# Nanobody mutations against a Caudoviricetes coil containing protein

The surface covered by this nanobody was a helical face of a coil containing protein from unclassified Caudoviricetes, where hydrophobic side chains lay among amides and charged groups. All structures and outcomes here were computed, and none was confirmed by experiment.

Target, possibly one domain of the protein: MATLFIHAVIETQTKLEALHGLVTAFKMPKELGAAIGEASTRCKQLEDSIRRDSRLEAQLNIDEFKSYAQEALIITVNLGEPTIGNLLDRIFNEMNNDI

Starting nanobody: EVQLQASGGGLVQAGGSLRLSCAASGRTFWTNAMAWFRQAPGKEREFVTAINWDNGSTSYTDSVKGRFTISRDNAKNTVYLEMNSLKPEDTAVYYCATEQRIRALLATGPEDYDYWGQGTQVTVSS

Numbering is sequential along each chain, with no antibody scheme. Every mutation was in the binder, and each variant was made from and compared with the template, meaning the best design so far.

## p.Asp54Val

In CDR2, Asp54 formed a salt bridge with target Lys66 but sat near the like-charged target Asp63. Mutation to valine was predicted to disfavor binding. No reliable pose emerged, so the lost salt bridge is only a possible cause, and only for this template.

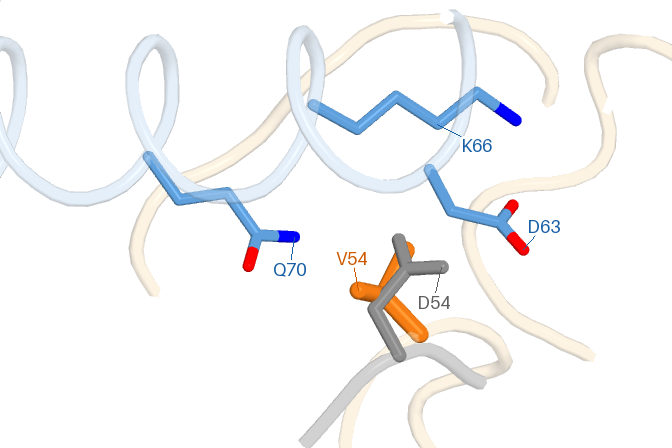
p.Asp54Val near target Asp63, Lys66 and Gln70, with the old side chain gray, the new one orange and target residues blue. Throughout, dashed lines are the polar contacts of just the one model drawn; the description keeps to bonds found in a majority of the models.

## p.Ile102Asp

Ile102 in CDR3 rested against target Lys66, Ala69 and Gln70, its backbone hydrogen-bonded to target Asn93. Aspartate was a predicted setback. The binder could not be placed confidently, plausibly because burying a charge there was costly.

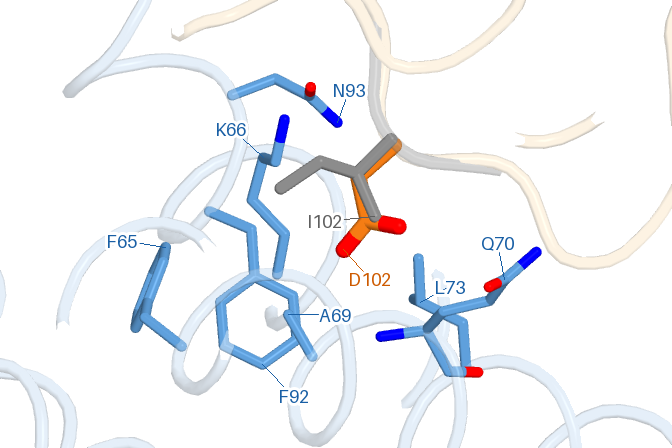
p.Ile102Asp laid onto the template's pose, among target Phe65, Lys66, Ala69 and Phe92.

## p.Leu105Tyr and p.Gly109Ser

Neither Leu105 nor Gly109 in CDR3 touched the target consistently. The variant was expected to bind far more strongly and became the template. Tyr105 grazed target Ile74, Val77 and Asn78, Ser109 made no lasting contact, and binder Trp30 and Ile102 gained hydrophobic packing. Tyrosine may have extended the interface, but neither mutation was tested alone.

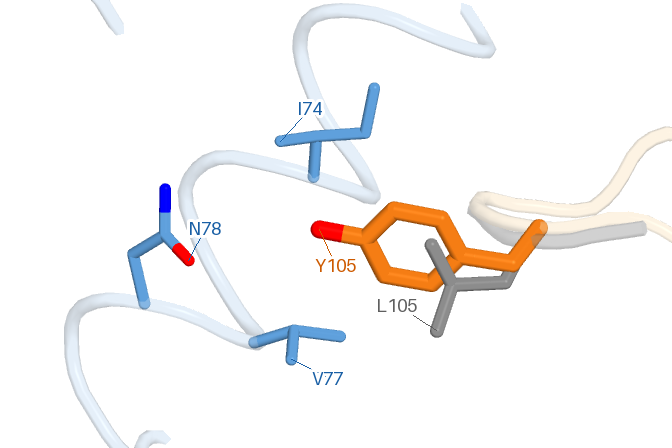
p.Leu105Tyr beside target Ile74, Val77 and Asn78.

## p.Arg27Tyr, p.Asn55Lys, p.Ile102Val and p.Ala104Gly

Arg27 had no stable partner, Asn55 brushed target Gln70, Ile102 lay against target Phe65 and its neighbors, and Ala104 covered target Leu73 and Ile74. The variant lost heavily on predicted affinity. It had no dependable pose; trimming two packing side chains may have contributed.

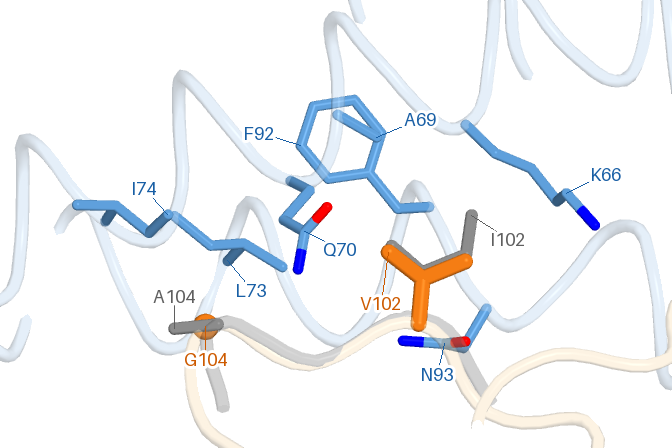
p.Ile102Val and p.Ala104Gly with target Ala69, Leu73 and Ile74.

## p.Phe29Gln, p.Asn32Gln, p.Arg103Gly and p.Ala104Leu

Phe29 packed against target Ile62 and Ala104 against target Leu73 and Ile74, while Asn32 and Arg103 made only glancing contacts. With these mutations, modelled binding was badly impaired. Gln29 and Leu104 kept those partners, but binder Ile102 lost its packing with target Gln70. Such modest shifts did not explain the large drop.

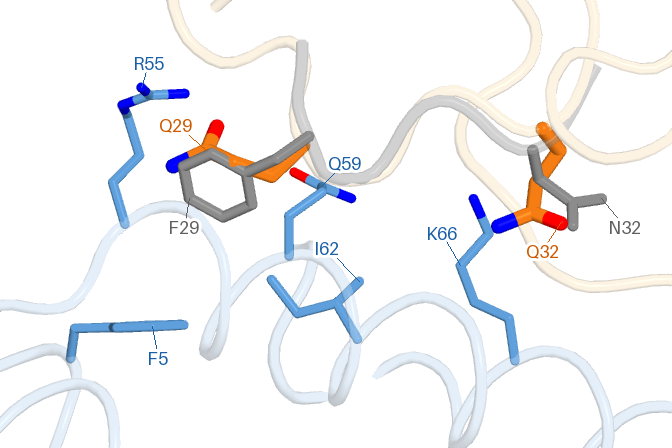
p.Phe29Gln and p.Asn32Gln with target Gln59, Ile62 and Lys66.

## p.Thr31Leu

Thr31 in CDR1 hydrogen-bonded to target Lys66 through its backbone. Leucine was predicted to favor binding and was carried forward. The same bond persisted and nothing new appeared, leaving the gain unexplained.

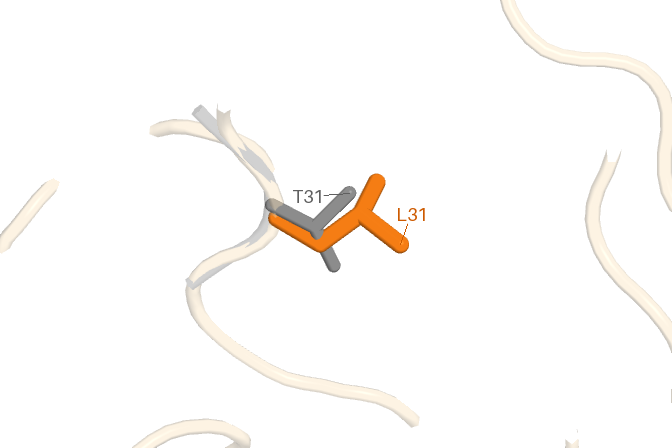
p.Thr31Leu, with no target residue near enough to draw.

## p.Phe29Leu, p.Asn52Ile, p.Gln100Asn and p.Ile102Leu

Phe29 touched target Met1 and Ile62, Asn52 bonded to target Gln70, and the backbones of Gln100 and the well-packed Ile102 bonded to target Asn96 and Asn93, respectively. The combination was a major computed setback. With no convincing pose, reshaped packing and a lost hydrogen bond both remained possible causes.

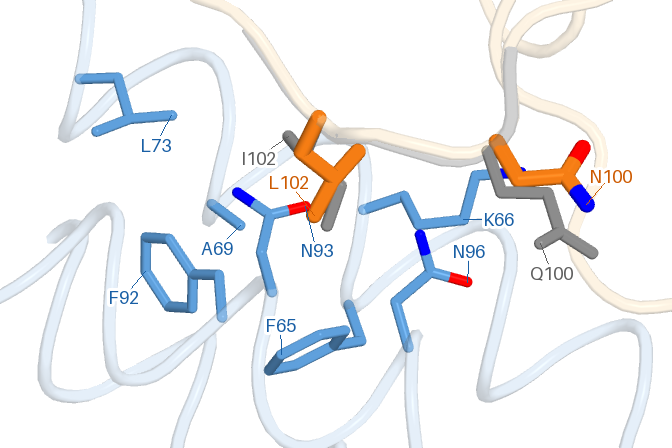
p.Ile102Leu and p.Gln100Asn with target Phe65, Asn93 and Asn96.

## p.Asn32Tyr

Asn32 in CDR1 hydrogen-bonded to target Lys66. The tyrosine variant was expected to bind far more weakly. Its placement was uncertain, perhaps because the ring was too bulky for the space beside that lysine.

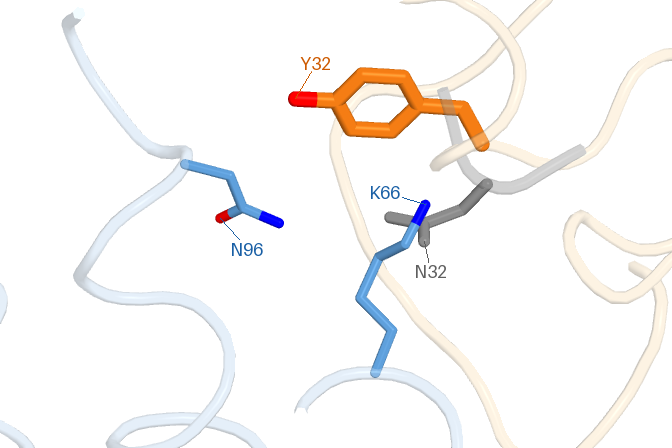
p.Asn32Tyr laid onto the template's pose, near target Lys66 and Asn96.

## p.Arg27Tyr, p.Asp54Val, p.Asn55Gln and p.Ser57Arg

Arg27 touched target Ile99, Asp54 paired with target Lys66, Asn55 bonded to target Gln70, and Ser57 had no regular partner. The variant won on predicted affinity and became the template.

Val54 packed against target Asp63 and Lys66, Gln55 hydrogen-bonded to target Ser67, and Arg57 skimmed target Gln70 and Ile74. Tyr27 made no lasting contact, while binder Phe29 gained packing with target Phe5, Ala58 and Gln59. Valine alone had hurt an earlier template, so its effect apparently depended on context: new bonds and relief of charge repulsion may together have outweighed the lost salt bridge.

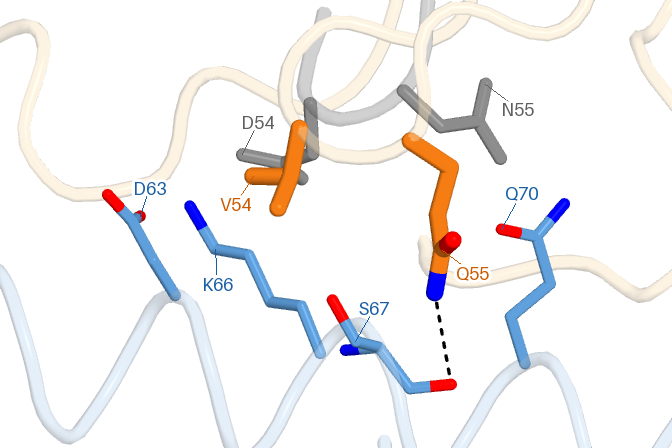
p.Asp54Val and p.Asn55Gln with target Asp63, Lys66, Ser67 and Gln70.

## p.Arg103Asp

Arg103 in CDR3 only brushed target Gln70 and Leu73. Carrying aspartate, the binder was severely impaired in predicted binding. No trustworthy pose resulted. Those light contacts did not explain the loss, though the loop may tolerate negative charge poorly here.

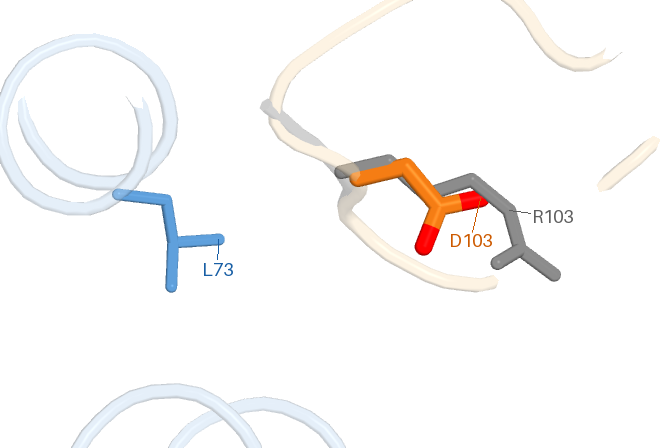
p.Arg103Asp beside target Leu73.

## p.Trp30Tyr, p.Arg103His, p.Ala104Ile and p.Tyr105Lys

Trp30 lay against target Phe5, Ile62, Met95 and Asn96, while the three CDR3 residues lined the target helix from Gln70 to Val77. The mutations strongly disfavored modelled binding. The pose became unreliable, possibly because two hydrophobic patches were disturbed at once.

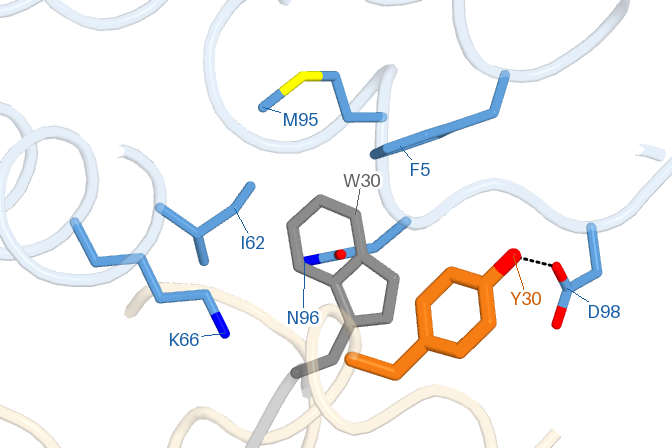
p.Trp30Tyr among target Phe5, Ile62, Met95 and Asn96.

## p.Gln55Phe

Gln55 in CDR2 hydrogen-bonded to both the backbone and side chain of target Ser67. Phenylalanine was a large predicted setback. The ring still touched that serine but could form neither bond, which suggests a preference for a polar group.

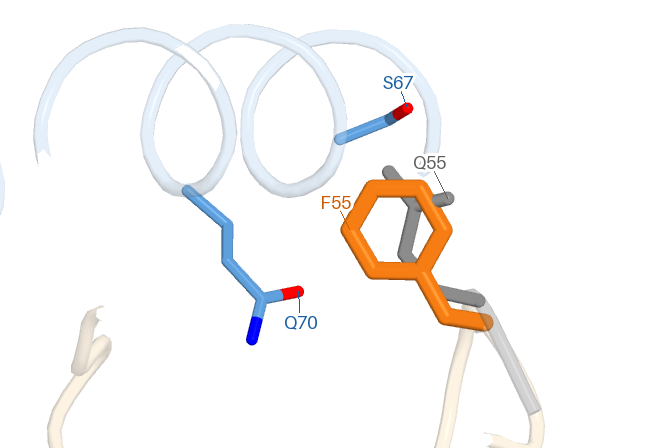
p.Gln55Phe near target Ser67 and Gln70.

## p.Phe29Met

Phe29 in CDR1 nestled against target Phe5, Ala58, Gln59 and Ile62. The methionine variant was expected to bind on par with the template and was not kept. Met29 still packed against target Phe5 and Ile62, so a flexible hydrophobe apparently sufficed.

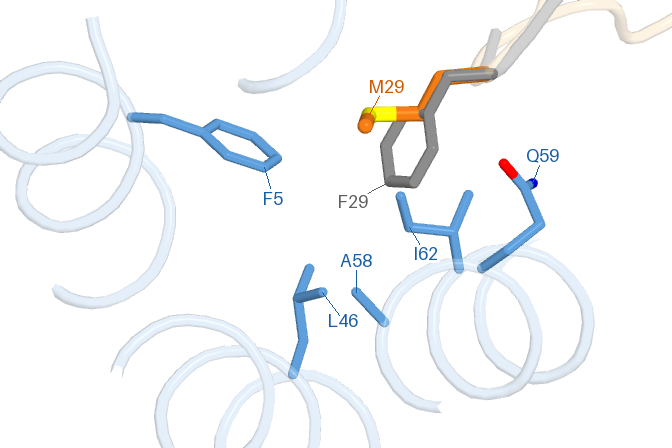
p.Phe29Met among target Phe5, Ala58, Gln59 and Ile62.

## p.Asn32Asp

Asn32 now touched target Lys66 only lightly. The aspartate variant lost on computed affinity. Asp32 formed no salt bridge with the lysine, so its charge may have been partly shielded from water without compensation.

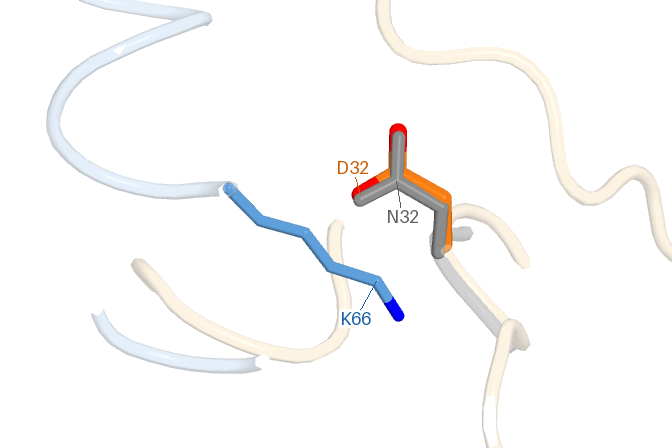
p.Asn32Asp beside target Lys66.

## p.Leu31Ile, p.Arg57Ile, p.Arg101Glu and p.Arg103Glu

Leu31 had a backbone bond to target Lys66 and Arg101 a salt bridge to target Asp89, while Arg57 and Arg103 grazed target Gln70. The variant was greatly impaired in predicted binding. Glu101 placed a like charge beside target Asp89, and binder Tyr105 lost its packing with target Val77. Repulsion probably contributed, although it was not isolated.

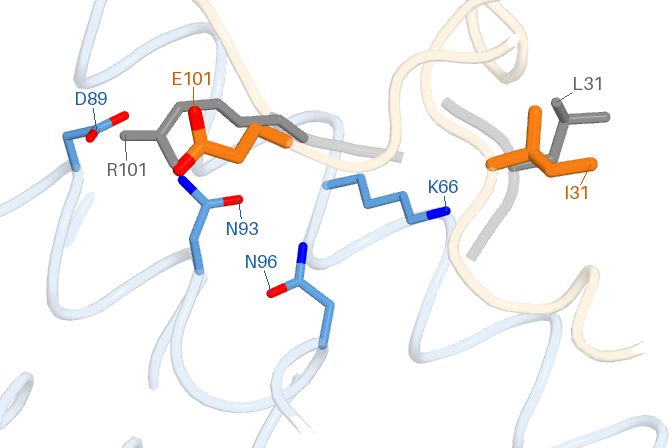
p.Arg101Glu and p.Leu31Ile with target Lys66, Asp89 and Asn93.

## p.Leu31Asn and p.Asn32Gln

Leu31 and Asn32 both met target Lys66, through a backbone bond and a light touch. The mutations had a roughly neutral predicted influence, and the template stayed. Asn31 kept the bond and Gln32 brushed target Lys66 and Gln70, so the loop presumably sat much as before.

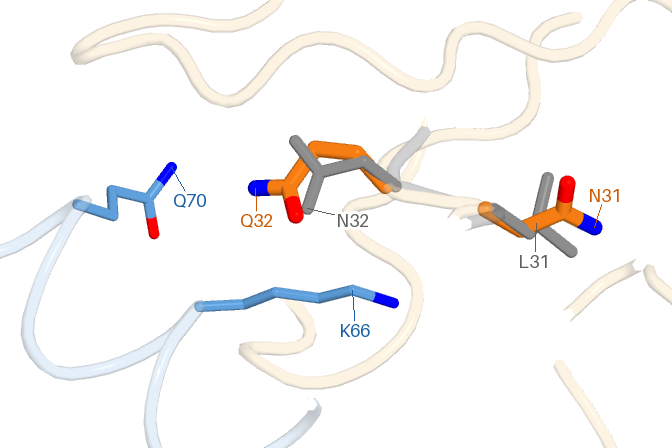
p.Leu31Asn and p.Asn32Gln near target Lys66 and Gln70.

## p.Arg57Ile and p.Arg103Lys

Arg57 skimmed target Gln70 and Ile74, and Arg103 target Gln70 and Leu73. The pair was predicted to be a wash and was not retained. Both replacements stayed peripheral, and lysine preserved a positive charge that may matter at binder position 103.

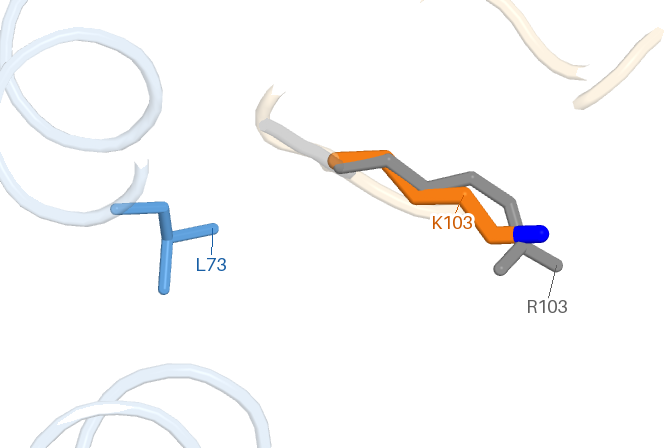
p.Arg103Lys beside target Leu73.

## p.Glu99Asp

Glu99 in CDR3 had no persistent target contact. The aspartate variant was expected to bind more strongly and became the template. Asp99 had no partner on the target either, but binder Tyr105 gained packing with target Ile74, hinting at an indirect effect on loop shape.

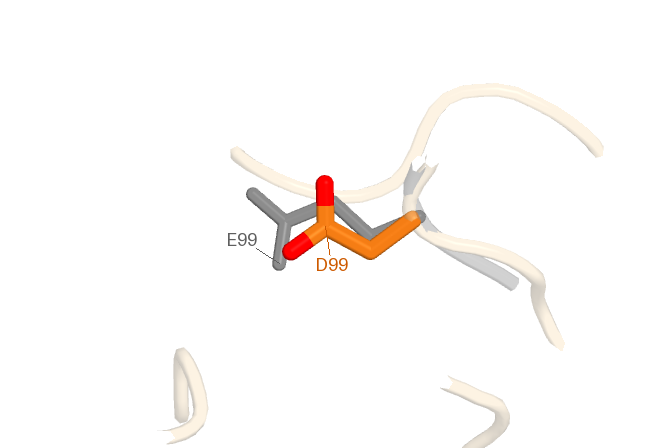
p.Glu99Asp, with no target residue close enough to show.

## p.Gln100Tyr

Gln100 in CDR3 bonded through its backbone to target Asn96. The tyrosine variant lost on predicted affinity. Tyr100 kept that bond and added packing with target Ile99, so the contacts did not account for the loss.

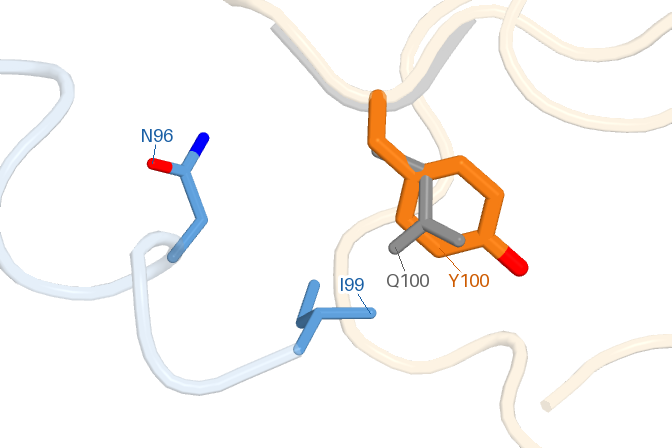
p.Gln100Tyr near target Asn96 and Ile99.

## The resulting design

The best design carried p.Arg27Tyr, p.Thr31Leu, p.Asp54Val, p.Asn55Gln, p.Ser57Arg, p.Glu99Asp, p.Leu105Tyr and p.Gly109Ser. Its interface was modelled confidently, and its predicted binding was far better than the starting nanobody's.

Final sequence: EVQLQASGGGLVQAGGSLRLSCAASGYTFWLNAMAWFRQAPGKEREFVTAINWVQGRTSYTDSVKGRFTISRDNAKNTVYLEMNSLKPEDTAVYYCATDQRIRAYLATSPEDYDYWGQGTQVTVSS

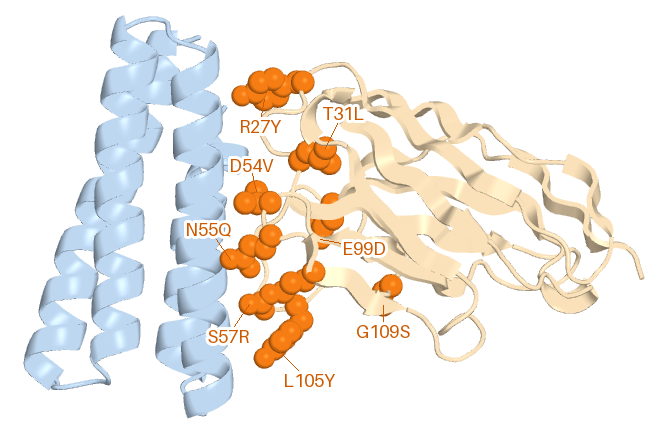
The final complex, with the target pale blue, the binder pale orange and side chains that differ from the start as orange spheres.

## What this target wants

The predictions favor hydrophobic anchors from CDR1 and CDR3. Binder Phe29, for which methionine could substitute, and Trp30 covered target Phe5 and Ile62. Binder Ile102 sat among target Phe65, Lys66, Ala69 and Phe92, while binder Ala104 and Tyr105 covered target Leu73, Ile74 and Val77. Backbone hydrogen bonds from these loops reached target Lys66, Gln70, Asn93 and Asn96.

Around those anchors, the predictions favor amides at binder positions 32 and 55, although Gln55's bonds were not among the final contacts. They also favor arginine at 101 facing target Asp89, and arginine or lysine at 103. Binder Leu31 and Asp99 helped without new contacts of their own, and Val54 was accepted only alongside other mutations.

They argue against aspartate at binder positions 32, 102 and 103, tyrosine at 32 and 100, phenylalanine at 55 and, less certainly, glutamate at 101.